Client: Which surface of the target does this minibinder cover? The target is the antitoxin Xre/MbcA/ParS-like toxin-binding domain-containing protein from Mycobacteriaceae.

Target sequence: MSTHRVEYLASIFTRAQLARWIGVSPSQTSRWASGVERPGPAAAPALIDLEHVYSRARLVWGEEAARIWLESANAFLGGGRPLDVLLTDGPARVLEALDAEMWGGAA

Starting binder: SPIVPLTPRQLTFLRRLLADLEEYLEILKRRGDKENQRIARDAIPVVRRAIAEGKGDIPELKRAVAALDRVVRSL

Structure prediction before any mutation:
Amino acid sequence: MSTHRVEYLASIFTRAQLARWIGVSPSQTSRWASGVERPGPAAAPALIDLEHVYSRARLVWGEEAARIWLESANAFLGGGRPLDVLLTDGPARVLEALDAEMWGGAA
Amino acid sequence: SPIVPLTPRQLTFLRRLLADLEEYLEILKRRGDKENQRIARDAIPVVRRAIAEGKGDIPELKRAVAALDRVVRSL
Repeated sequence: MSTHRVEYLASIFTRAQLARWIGVSPSQTSRWASGVERPGPAAAPALIDLEHVYSRARLVWGEEAARIWLESANAFLGGGRPLDVLLTDGPARVLEALDAEMWGGAA
Repeated sequence: SPIVPLTPRQLTFLRRLLADLEEYLEILKRRGDKENQRIARDAIPVVRRAIAEGKGDIPELKRAVAALDRVVRSL
């Protein structure tokens, strides 16, 4: 697992928030970012999914607004935050929410 | 499906997508990834035309964007 991914995501969401989101300590997130330790099989897919979803959201709004969107309650997701829905349901529903923003929920 | 005008937000999204893809196309060439090169080659003109004309067929654009997203994820 790439240490660059964790370092990149931590620069966007902060190490503290990323750690809280995944459910690990900030020191473990720091070890991942520095390359001393790799994310395990539970965390690695979540980090890959977050990078994917953020890269799509960044195209929609730009960098700061994309982070805010991911952290904000979302009506398309039933009031859940995209960041939380990503962990519980995977990236598909979050990507659908982004598509709805771009294309107006077209049938 | 009808051809409809694109919003400024949609145009900005499509322009950002194409800007990102330039770098990815070079990577695909170096790897010899013919399948993903062909997918990108078919989808990019759809996006480029919509940007140039300021309008497009939304289902067609969604398919082209989805194809390009799959190419990006393959890298």

Consultant: It covers a mostly helical patch, where the target's hydrophobic Leu59, Val60, Trp61, Met102 and Trp103 lie alongside His52, Arg56, Arg58 and Glu101. The binder meets it with helices 1 and 3. All structures and binding outcomes here are computed predictions, not assay results. Each variant is compared with the parent, the best design so far.

Client: Will the target be bound less tightly after I58M?

Consultant: Yes, less tightly, by prediction. In helix 3, both Ile58 and its replacement rest against the target's Trp103. The binder's Leu61 and Val65 gain contact with that ring, but its Asp69 loses a hydrogen bond to the target's His52, which may contribute to the decline.

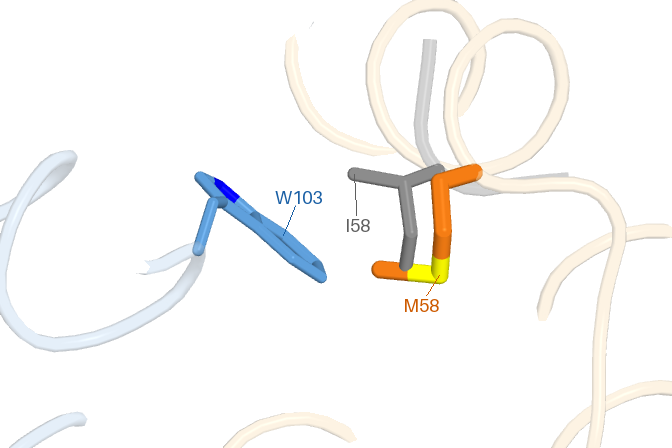
I58M beside the target's Trp103, with the old side chain gray, the new one orange and target residues blue. In every panel, a dashed line is a polar contact in that particular model; the text follows the consensus of the predictions, so the two can differ.

Client: Is Q10I favourable or unfavourable for binding?

Consultant: Neither; it is predicted to be neutral, so the parent stays. In helix 1, isoleucine keeps Gln10's packing against the target's Met102 and Trp103 but cannot hydrogen-bond to the Met102 backbone. New bonds from the binder's Arg9 and Arg16 to the target's backbone may compensate.

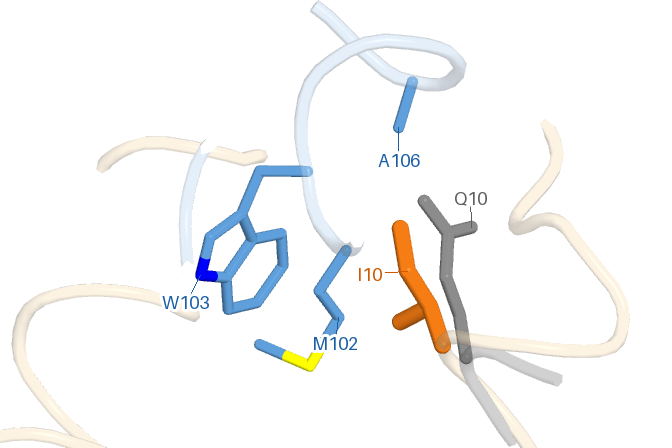
Q10I with the target's Met102 and Trp103.

Client: Does R16Y make this a weaker binder?

Consultant: Yes, weaker in the model. Arg16, in helix 1, lies against the target's Leu59 and hydrogen-bonds to its backbone. The stiffer tyrosine loses that bond and only grazes Leu59.

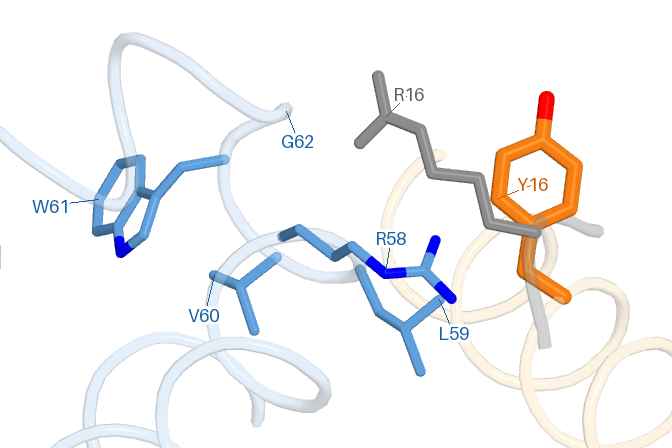
R16Y near the target's Leu59 and Val60.

Client: How does the R9I variant bind compared with the parent?

Consultant: It is predicted to bind more weakly. Arg9, in helix 1, contacts the target's Trp61 and forms a salt bridge with Glu101. Short, uncharged isoleucine does neither, merely brushing Val60 and Met102.

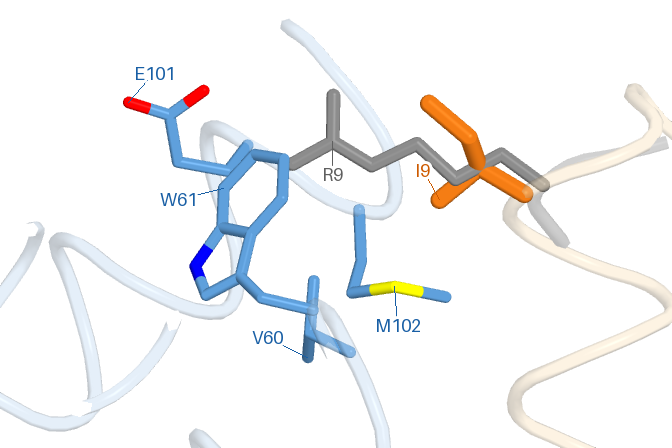
R9I with the target's Trp61 and Glu101.

Client: Do D20P, I58D and V65N together leave binding better or worse?

Consultant: Far worse, by prediction, with no reliable bound arrangement. In the parent, Asp20 in helix 1 pairs with the target's Arg58, while Ile58 and, marginally, Val65 in helix 3 touch its Trp103. Proline could distort the helix, and polar groups may suit that ring poorly, but the effects cannot be separated.

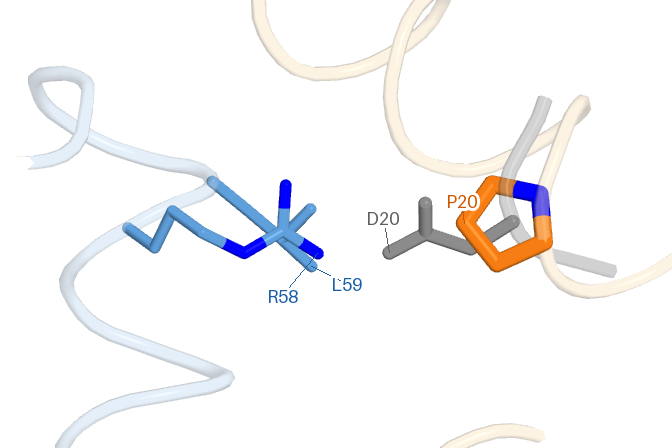
D20P near the target's Arg58 and Leu59, with the variant laid onto the parent's pose.

Client: Will the target be held less tightly after F13N, L17E and K62L?

Consultant: Yes, far less tightly in the prediction, which cannot place the binder with confidence. The parent's Phe13, in helix 1, nestles among the target's Leu59, Val60, Met102 and Trp103. The binder's Leu17 also meets Leu59, and its Lys62, in helix 3, meets Trp103. Losing hydrophobic cover is a plausible cause, though no single substitution can be blamed from this variant.

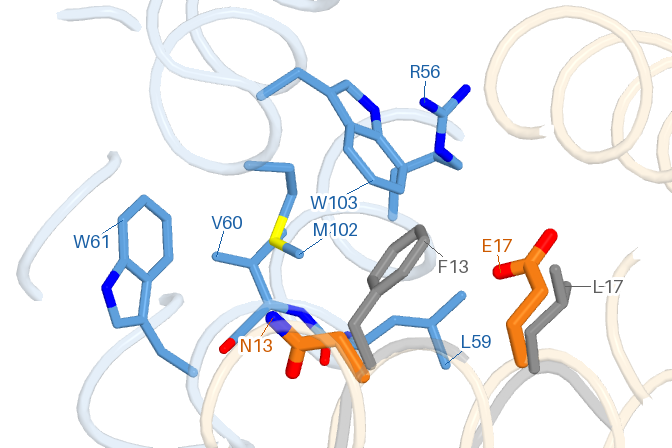
F13N and L17E, overlaid on the parent's pose, near the target's Leu59 and Trp103.

Client: Is the combination of Q10L, F13W and D69W favourable or unfavourable?

Consultant: Unfavourable, as computed, and its placement is too uncertain to read contacts from. It removes Gln10's hydrogen-bonding group, enlarges the ring at position 13, and replaces Asp69 in helix 3, which pairs with the target's Arg56 and His52. Any of these could matter.

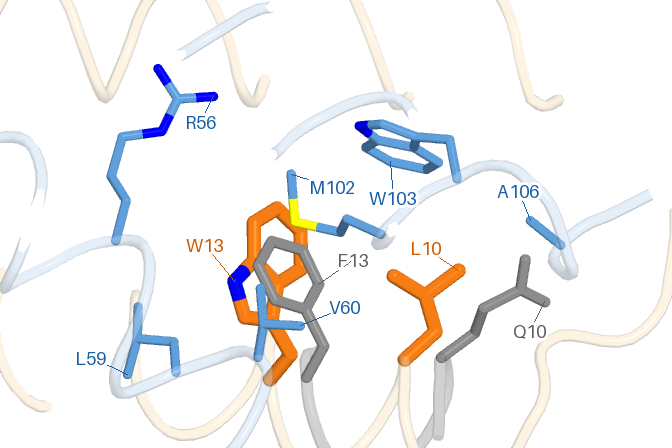
F13W and Q10L with the target's Leu59, Met102 and Trp103.

Client: Does F13L alone weaken the binder?

Consultant: Yes, predicted binding is far weaker, and no dependable pose emerges. Leucine is hydrophobic but smaller and not aromatic, so the target's patch around Val60 and Met102 seems to need the size and shape of the phenyl ring too.

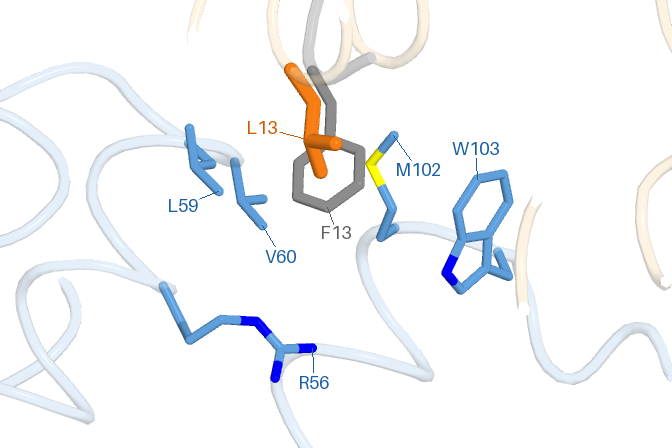
F13L among the target's Leu59, Val60, Met102 and Trp103.

Client: How does F13K compare with the parent?

Consultant: It is expected to bind far more weakly, again without a trustworthy pose. Lysine gives up the same ring and would bring a charge into hydrophobic surroundings, which is probably costly.

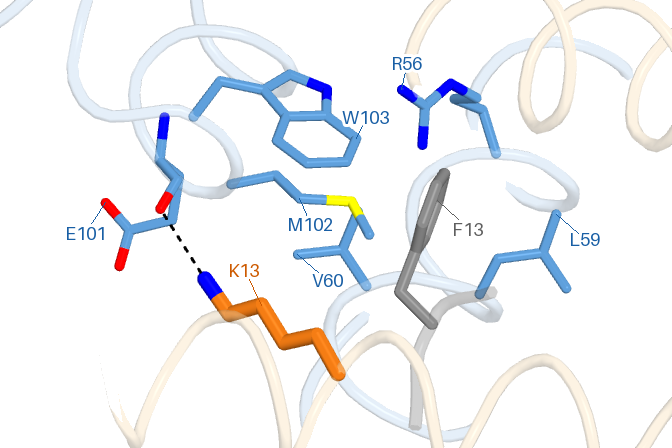
F13K among the target's Leu59, Val60, Met102 and Trp103.

Client: Does R16H leave binding better or worse?

Consultant: Worse, in the model. Histidine still lies against the target's Leu59 but loses the backbone hydrogen bond. The binder's Arg9 and Phe13 also lose contact with the target's Trp61 and Val60, respectively. Together with R16Y, this suggests that arginine's reach to the backbone matters.

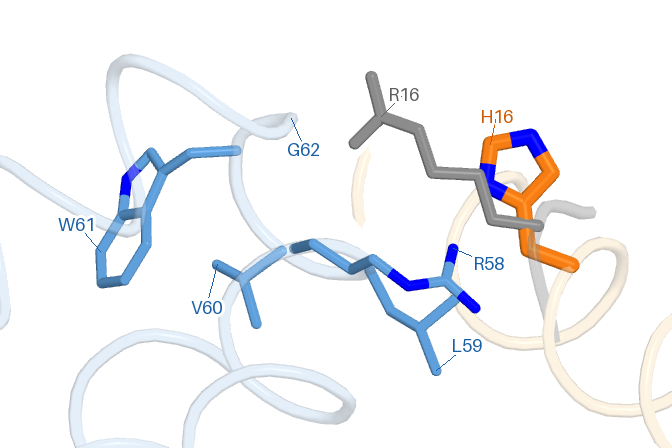
R16H near the target's Leu59, Val60 and Trp61.

Client: Will the target be bound less tightly after R9K?

Consultant: No, more tightly, by prediction, and this variant becomes the parent. Lysine keeps the salt bridge to the target's Glu101 and the contact with Trp61, while adding packing against Glu101 and Met102. Its slimmer tip may fit better while supplying the same charge.

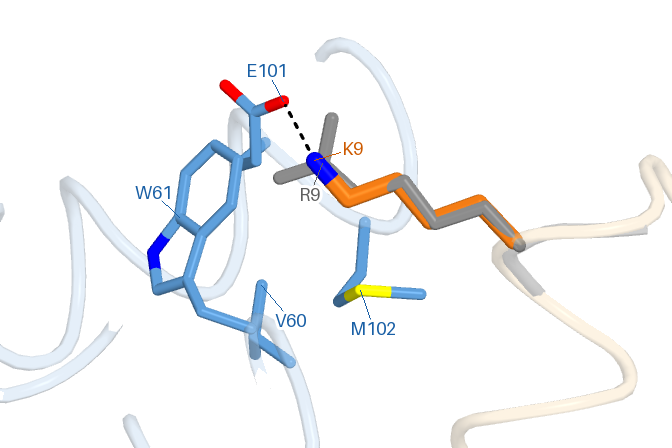
R9K with the target's Trp61, Glu101 and Met102.

Client: Is K9W favourable or unfavourable?

Consultant: Unfavourable, as modelled, so Lys9 stays. Tryptophan lies against the target's Val60, Trp61, Glu101 and Met102 and hydrogen-bonds to the Val60 backbone, but the salt bridge is gone. As with isoleucine, the missing positive charge is a likely cause.

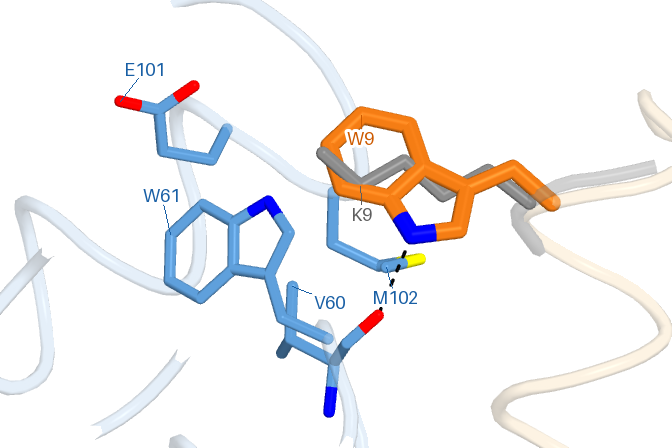
K9W with the target's Val60, Trp61 and Glu101.

Client: Does R38Q make it a weaker binder?

Consultant: No, predicted binding is about unchanged, and the substitution is not kept. Position 38 is in helix 2, where neither side chain makes lasting contact with the target.

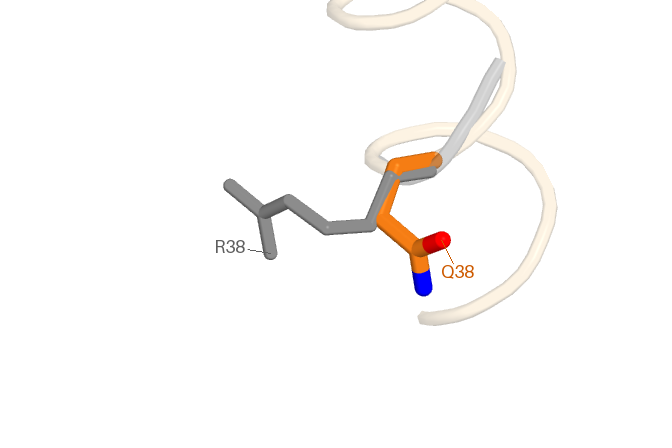
R38Q, with no target residue close enough to show.

Client: How does the K62M variant bind relative to the parent?

Consultant: About equally, by prediction, so Lys62 stays. Methionine keeps this helix 3 position against the target's Trp103, though a contact with Ala107 goes. The hydrocarbon part of lysine probably matters more here than its charge.

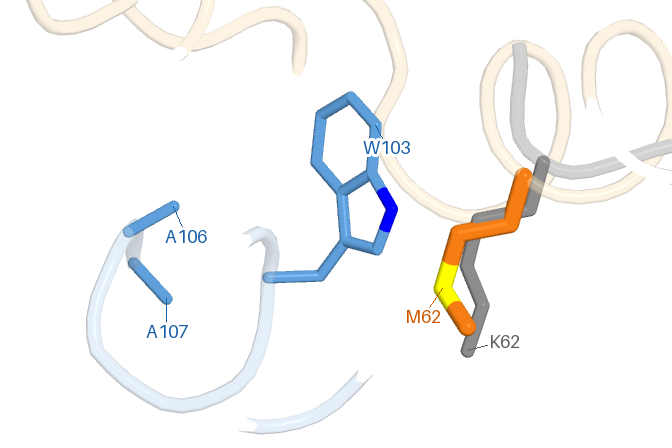
K62M beside the target's Trp103 and Ala107.

Client: Do R31K, I44R and V72F leave binding better or worse?

Consultant: Better, as computed, and all three enter the parent. They sit in helices 1, 2 and 3, respectively, and none touches the target consistently before or after. The binder's Leu17 and Lys62 even lose contact with the target's Leu59 and Ala107, respectively. The contacts do not explain the gain, and no one substitution can take the credit.

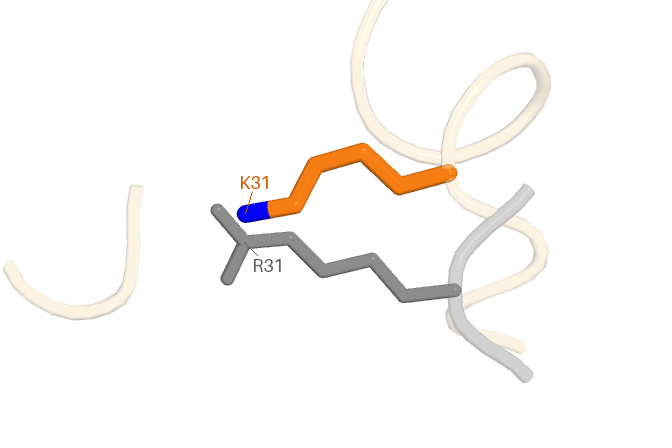
R31K, with no target residue near enough to draw.

Client: Will the target be bound less tightly after L68Y?

Consultant: No, it is predicted to be bound more tightly, and the substitution is kept. Leu68, in helix 3, has no stable target contact, whereas tyrosine hydrogen-bonds to the target's Ser55 and lies against Arg56 and Leu59. Its ring and hydroxyl appear to suit this partly polar surface. The binder's Leu17, Val65 and Asp69 also gain packing, although Lys9 loses its packing against the target's Trp61 and Glu101.

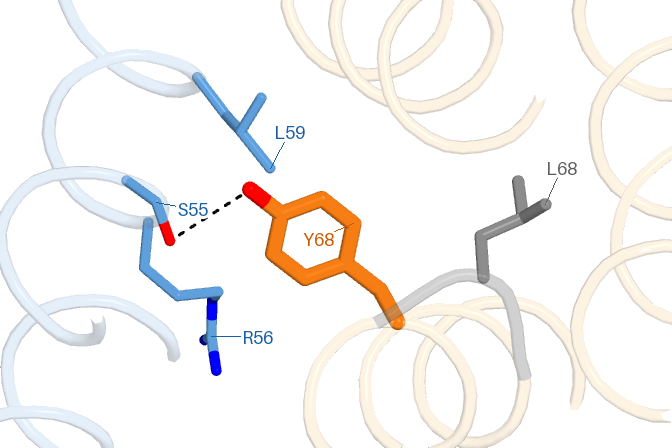
L68Y with the target's Ser55, Arg56 and Leu59.

Client: Which design comes out best overall?

Consultant: The one carrying R9K, R31K, I44R, L68Y and V72F. It is predicted to bind far better than the start, with a confidently modelled interface.

Final binder: SPIVPLTPKQLTFLRRLLADLEEYLEILKRKGDKENQRIARDARPVVRRAIAEGKGDIPELKRAVAAYDRVFRSL

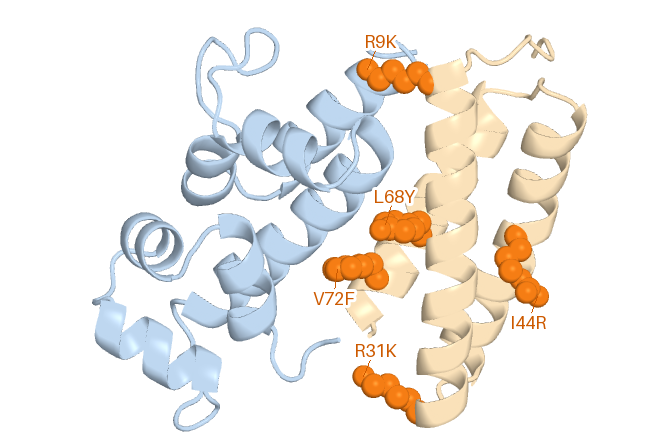
The final complex, with the target pale blue, the binder pale orange and side chains that differ from the start as orange spheres.

Client: What does this target want from a binder?

Consultant: On helix 1, the predictions favour phenylalanine at 13 against the target's Leu59, Val60, Met102 and Trp103. They also favour a positive charge at 9, preferably lysine, for the target's Glu101, and arginine at 16 to reach the Leu59 backbone. The binder's Leu17 and Asp20 add packing and a salt bridge, though neither is varied alone.

On helix 3, they favour isoleucine over methionine at 58, beside the target's Trp103, and tyrosine at 68 for its Ser55, Arg56 and Leu59. In the final model, the binder's Asp69, Phe72 and Arg73 gather around the target's His52, with salt bridges from Asp69 to its Arg56 and from Arg73 to its Asp49, though their separate worth is unknown.

Binder positions 10 and 62 tolerate the hydrophobic replacements tried. The predictions argue against removing the charge at 9, putting tyrosine or histidine at 16 and, above all, trading the ring at 13 for a smaller or charged side chain.